Fitting a nanobody to a bacterial DUF6953 family protein

How do you cover a surface that is both oily and charged? This site on a bacterial DUF6953 family protein is mostly helical, with aromatic and aliphatic side chains lying among glutamates and arginines. A binder, here a nanobody, has to bury the greasy parts without leaving charges cut off from water and unpaired.

The target sequence: MTTAAVAEWMLAQVRERGMLEQEVAVYAIFRQFGAEFTYTNENGSPAIARPVLNAFKRLSGDEVVWSRADRSWRLREHYDRVGRQQE

The starting nanobody: QVQLQESGGGLVQAGGSLKLSCTASGLTDFTIYLGWFRQIARKKREFVASISNLGGKTNYLDSVKGRFIISRDDAKNTLYLQMNSLKPEDTAVYYCAAGTSSLNRRLEERYDYWGQGTQVTVSS

Numbering runs sequentially along each chain rather than by an antibody scheme. Every structure and binding effect here is computed, not measured. Each candidate is compared with the parent sequence, the best design so far, and replaces it only if predicted to do better. Swaps are always in the binder.

What's the likely effect of I to V at position 32, in CDR1? Likely a gain in binding, so this becomes the parent sequence. Valine keeps isoleucine's packing on target V24 and Y27 but no longer touches target E23, which binder Y33 now packs against. Trimming a greasy side chain beside a carboxylate may ease the fit.

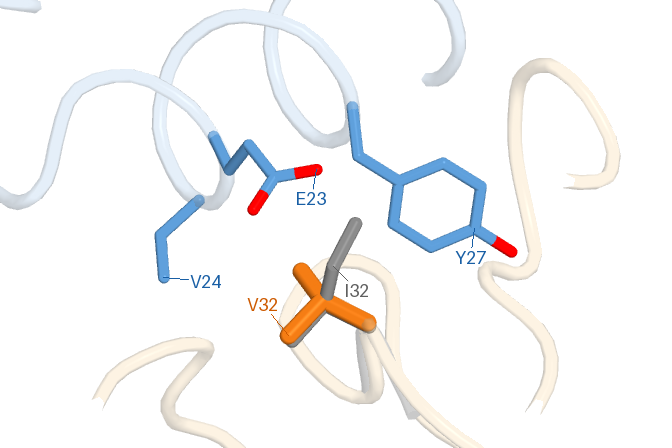
I to V at position 32 beside target E23, V24 and Y27, with the old side chain gray, the new one orange and the target blue. Only one of the repeated predictions is pictured each time, with dashes for its possible hydrogen bonds; only those that persist from model to model count as bonds in the text.

Would you expect N to D at position 53 with L to F at position 54 to destabilise the complex? Yes, severely: the prediction finds no reliable binding arrangement. In the parent, these CDR2 residues lie on target Y27, with L54 also reaching target V26, F30 and P46. A charge may suit this nonpolar patch poorly, or the ring may not fit.

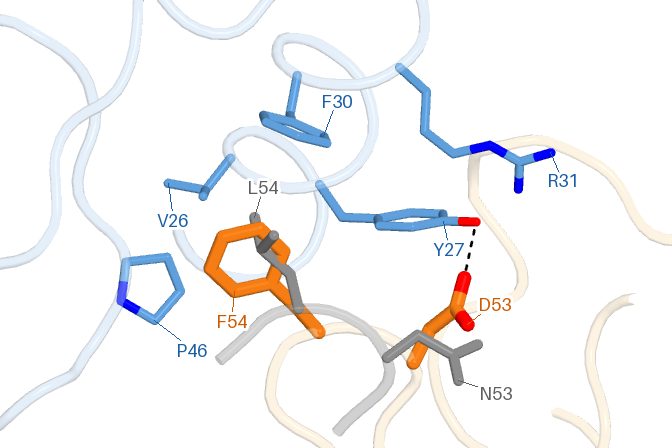
N to D at position 53 and L to F at position 54, near target V26, Y27, F30 and P46.

Would T to F at position 31 with Y to W at position 33 make a stronger or weaker candidate? Much weaker, it seems, and its placement is uncertain. Binder T31 only grazes target Y27, while Y33 hydrogen-bonds to target E23. Both replacements are bulkier and could crowd CDR1.

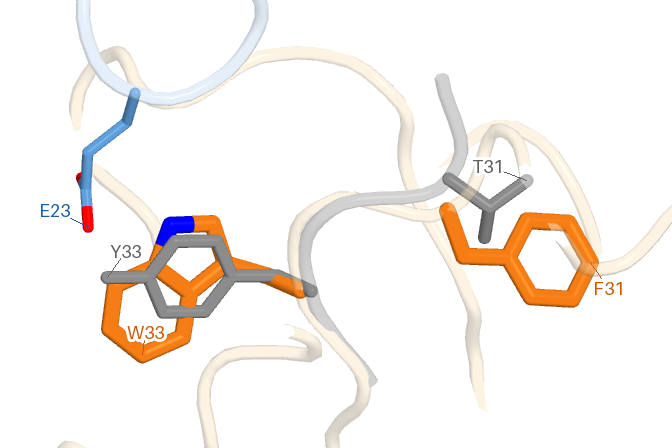
T to F at position 31 and Y to W at position 33, laid onto the parent's pose, with target E23.

What's the predicted effect of N to L at position 53 with L to I at position 54? Negative, and strongly so, with no dependable docking. Both newcomers are hydrophobic, so greasiness alone is not enough around target Y27. Shape may matter, since isoleucine branches closer to the backbone than leucine.

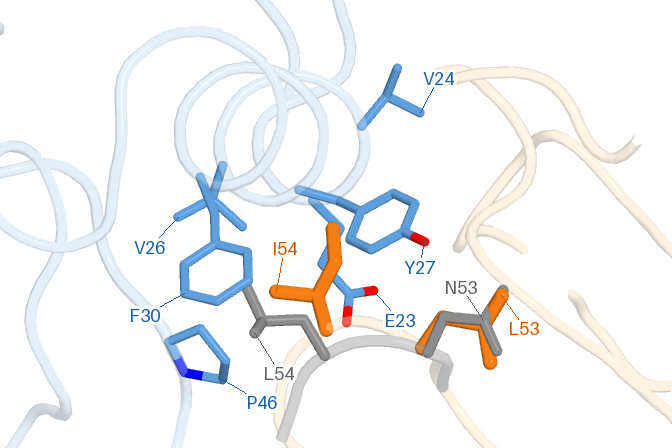
N to L at position 53 and L to I at position 54, laid onto the parent's pose near target V26, Y27, F30 and P46.

What verdict describes the expected binding consequence of T to V at position 31 with L to F at position 54? Decline, a steep one, with the binder's position unresolved. Valine is about threonine's size and replaces a marginal contact, so suspicion falls on fitting a rigid ring against target V26, Y27 and F30, though neither swap is tested alone.

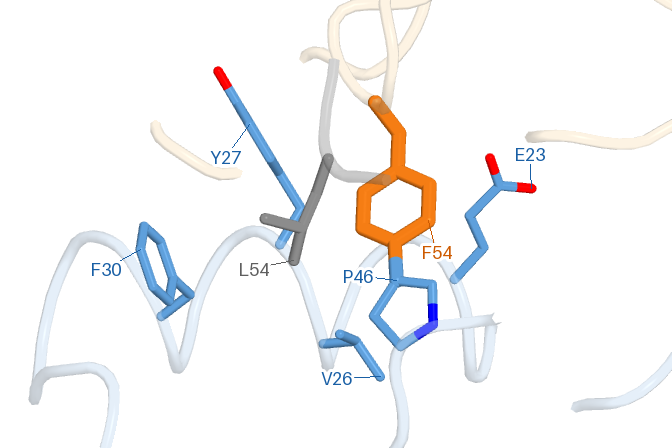
L to F at position 54 among target V26, Y27, F30 and P46.

What's the likely effect of S to K at position 102, in CDR3? Likely a large loss in binding, with no trustworthy complex. Serine hydrogen-bonds to target E21 and E23, and its backbone also bonds to E21. Lysine complements those acids in charge, but this snug spot probably has no room for it.

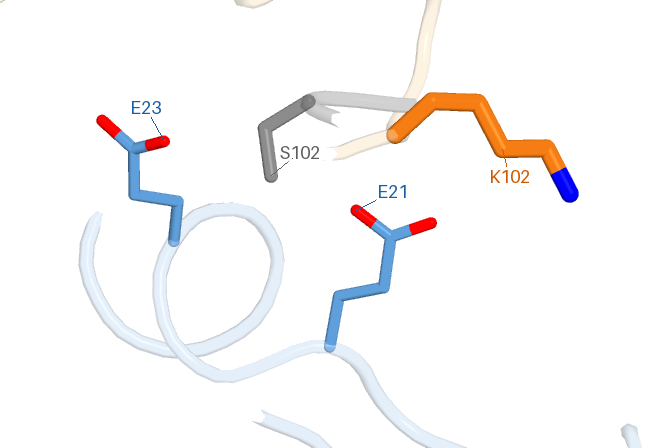
S to K at position 102, laid onto the parent's pose beside target E21 and E23.

Would you expect D to E at position 29 with S to R at position 101 to destabilise the complex? Yes, it is likely much destabilised, and its geometry is unclear. Binder D29 makes a salt bridge with target R31 and a hydrogen bond with target Q32, while S101 bonds to target E21. Longer side chains may overshoot these partners despite suitable charges.

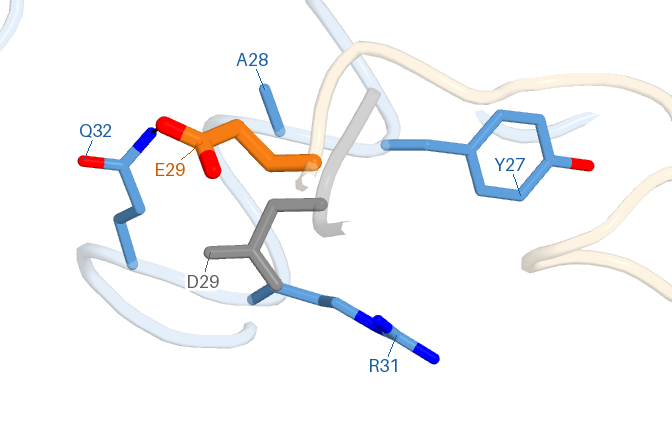
D to E at position 29 near target R31 and Q32.

Would D to S at position 29 with F to L at position 30 give a stronger or weaker candidate? Far weaker, it seems, with no convincing fit. Serine cannot make the salt bridge to target R31, and leucine offers less surface than binder F30 spreads over target W9, R17, V24 and A28. Either loss could be responsible.

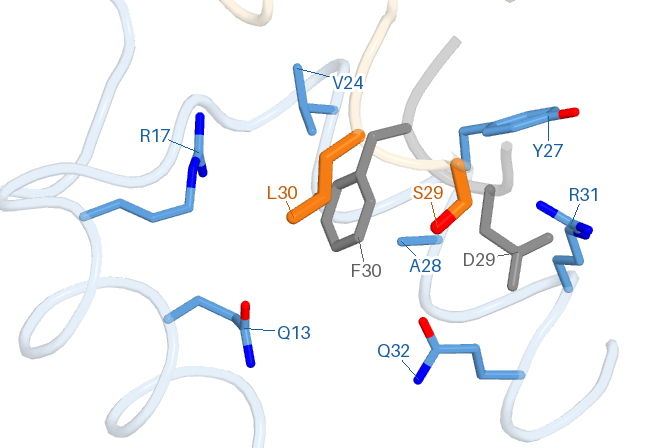
D to S at position 29 and F to L at position 30, near target R17, V24, A28, R31 and Q32.

What, is the computed effect of N to M at position 53 with L to M at position 54? Positive, by a wide margin, and both swaps enter the parent sequence. M53 still rests on target Y27, while M54 keeps leucine's partners and adds target T38. Flexible, unbranched methionines can plausibly mould to this patch, though the credit belongs to the pair.

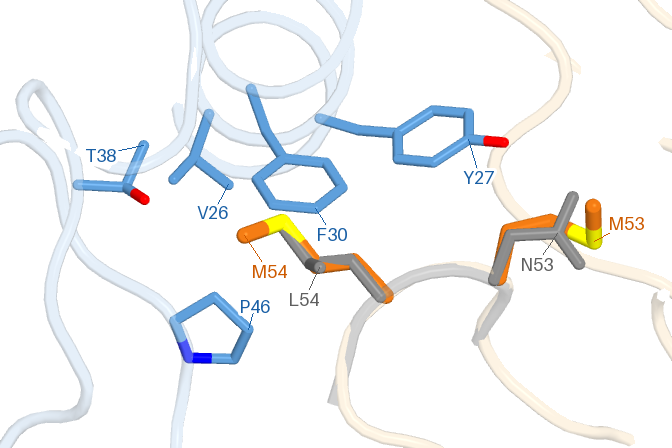
N to M at position 53 and L to M at position 54, against target V26, Y27, F30, T38 and P46.

Which word sums up the predicted consequence of S to T at position 101 with S to A at position 102? Improvement, so both are carried forward. Threonine keeps the hydrogen bond to target E21. Alanine gives up its side-chain bond to E21 but retains the backbone one and packs on target E23. Elsewhere, binder D29 regains a bond to target Q32. The hydroxyl at 102 appears dispensable.

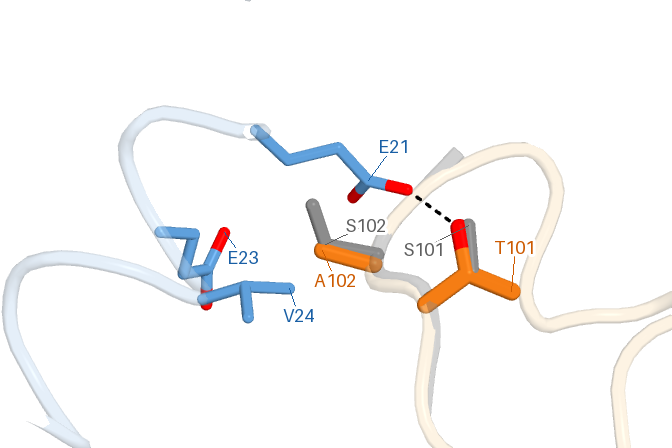
S to T at position 101 and S to A at position 102, beside target E21 and E23.

What's the likely effect of M to F at position 53 with K to R at position 57? Likely a heavy loss in binding, and no credible arrangement emerges. Binder K57 has no lasting contact with the target and its swap keeps the charge, so the stiff ring replacing methionine on target Y27 is the likelier culprit.

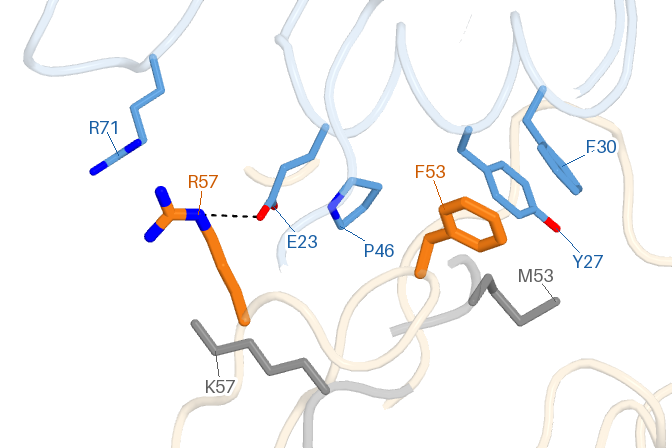
M to F at position 53 and K to R at position 57, with target Y27, F30, P46 and R71.

Would you expect D to S at position 29 with L to H at position 103 to destabilise the complex? Yes, it is likely destabilised, and the parent stays. Histidine packs on target E21 and D70 as leucine does, and adds hydrogen bonds to E21 and the D70 backbone. Serine still bonds to target Q32 but loses the salt bridge with target R31, which the new bonds may not repay. This candidate still docks, hinting that the earlier F to L at position 30 was costly.

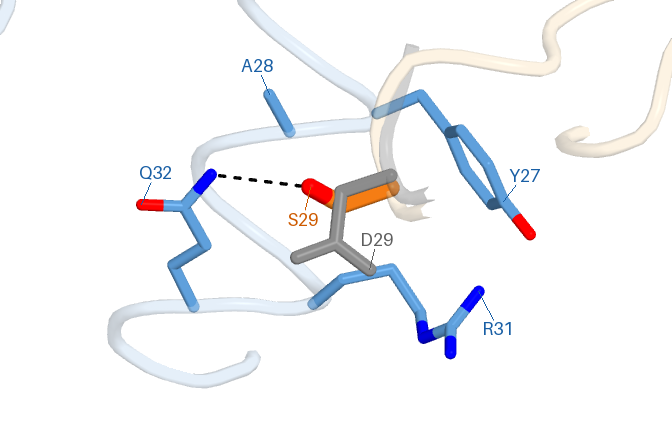
D to S at position 29 near target A28, R31 and Q32.

Is the candidate with T to A at position 31 and G to V at position 55 stronger or weaker? Much weaker, it seems, and it cannot be placed with confidence. The old residues merely brush target Y27 and P46 respectively, so contacts explain little. Glycine may permit a CDR2 turn that valine resists.

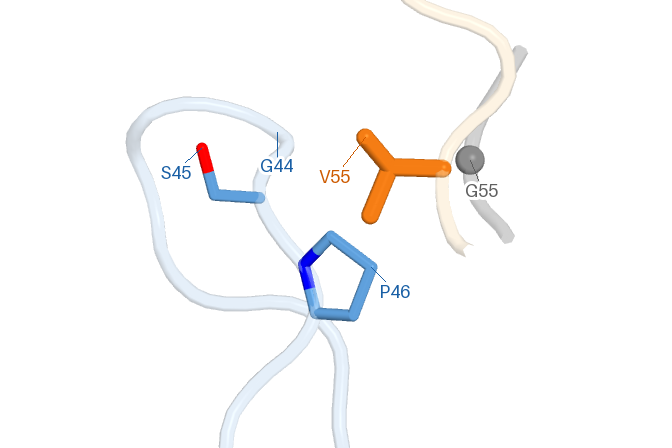
G to V at position 55, laid onto the parent's pose near target G44, S45 and P46.

How is binding predicted to respond to V to I at position 32 with M to L at position 54? Negatively, and by a lot, so the parent stands. Isoleucine touches target E23 again, and leucine loses methionine's contacts with target F30 and T38. Restored crowding and thinner packing may both contribute.

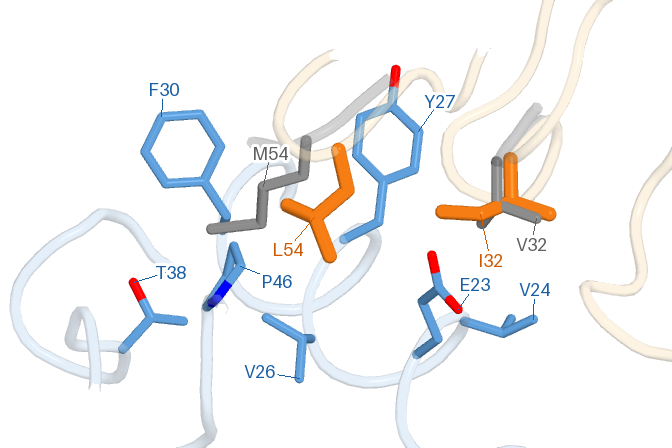
V to I at position 32 and M to L at position 54, with target E23, Y27, F30 and T38.

What verdict captures the modelled consequence of D to Y at position 29 with M to L at position 53? Decline, a sharp one, leaving the binding mode in doubt. Tyrosine removes the charge paired with target R31, and leucine puts a branched side chain on target Y27. Their shares cannot be separated.

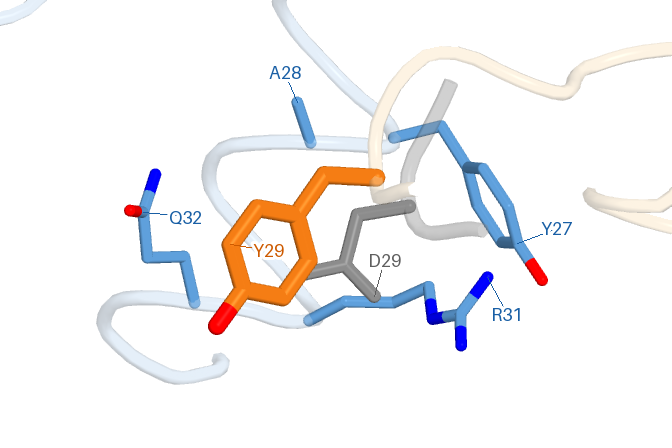
D to Y at position 29 near target Y27, A28, R31 and Q32.

What's the likely effect of T to M at position 31 with M to F at position 54? Likely a major loss, again without a settled complex. Position 31 hardly meets the target, whereas binder M54 spans the patch from target V26 to P46. Every candidate with phenylalanine there fares badly, suggesting a poor fit, although another swap always accompanies it.

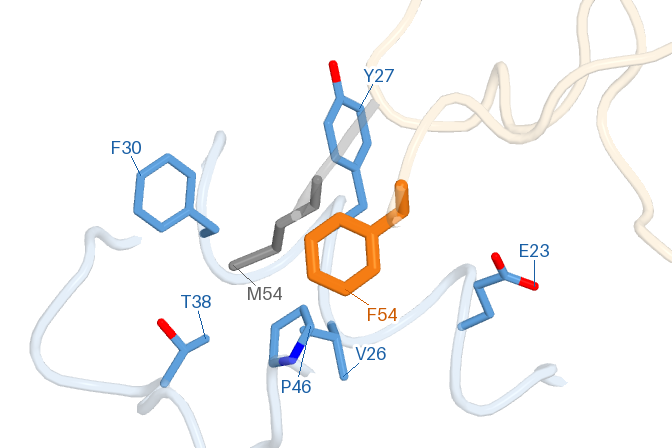
M to F at position 54 among target V26, Y27, F30, T38 and P46.

Would you expect Y to S at position 33 with T to S at position 101 to destabilise the complex? No, it is likely stabilised, and this becomes the parent sequence. Binder S101 keeps the bond to target E21. S33 lets go of target E23, which now forms a salt bridge with binder R105, while binder D29 slips off target A28. Removing the ring may give arginine access to the acid.

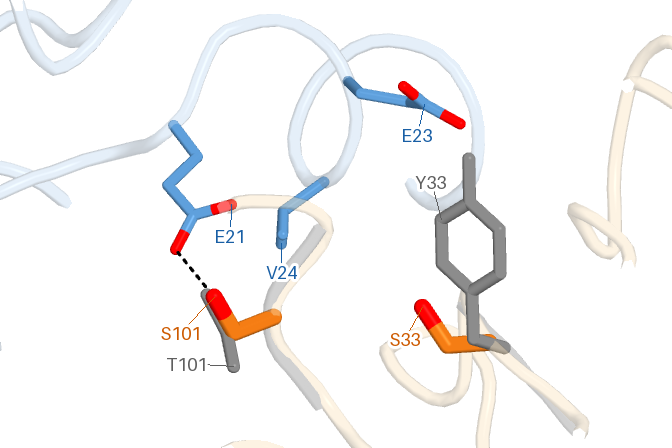
Y to S at position 33 and T to S at position 101, near target E21, E23 and V24.

Would M to L at position 54 with A to S at position 102 be a stronger or weaker candidate? Weaker, it seems, so neither swap is kept. Leucine touches the same target residues as methionine does in this parent, and serine adds a hydrogen bond to target E21. The contacts do not explain the drop.

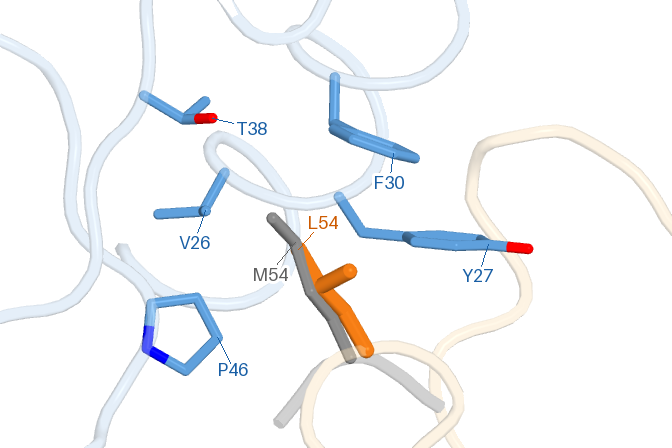
M to L at position 54 with target V26, Y27, F30, T38 and P46.

The best design overall therefore carries V32, S33, M53, M54 and A102. It is predicted to bind far better than the start, with a confidently modelled interface.

Its sequence: QVQLQESGGGLVQAGGSLKLSCTASGLTDFTVSLGWFRQIARKKREFVASISMMGGKTNYLDSVKGRFIISRDDAKNTLYLQMNSLKPEDTAVYYCAAGTSALNRRLEERYDYWGQGTQVTVSS

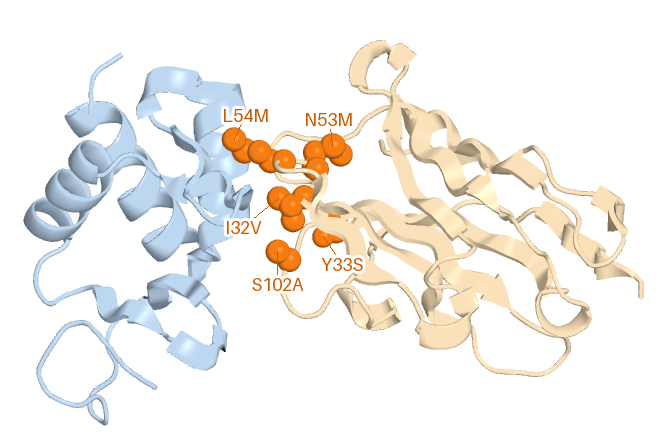
The final complex, with the target pale blue, the binder pale orange and side chains that differ from the start as orange spheres.

So what does this target want? On its nonpolar face, the predictions favor flexible methionines at binder positions 53 and 54, covering target V26, Y27, F30 and P46. They favor a compact valine at 32 against target V24 and Y27, and keeping phenylalanine at 30 over target W9, V24 and A28.

Around the charges, they favor aspartate at binder position 29 for target R31 and Q32, a small hydroxyl side chain at 101 for target E21, and alanine at 102, whose backbone also bonds to E21. Leucine at 103 lies on target E21 and D70, and a small residue at 33 accompanies the pairing of binder R105 with target E23.

The predictions argue against lysine at 102 and, less firmly because those swaps come in pairs, against rings at 53 or 54, losing the acid at 29, lengthening 101 or replacing glycine at 55. Here, fit appears to count for more than extra hydrogen bonds or matching charges alone.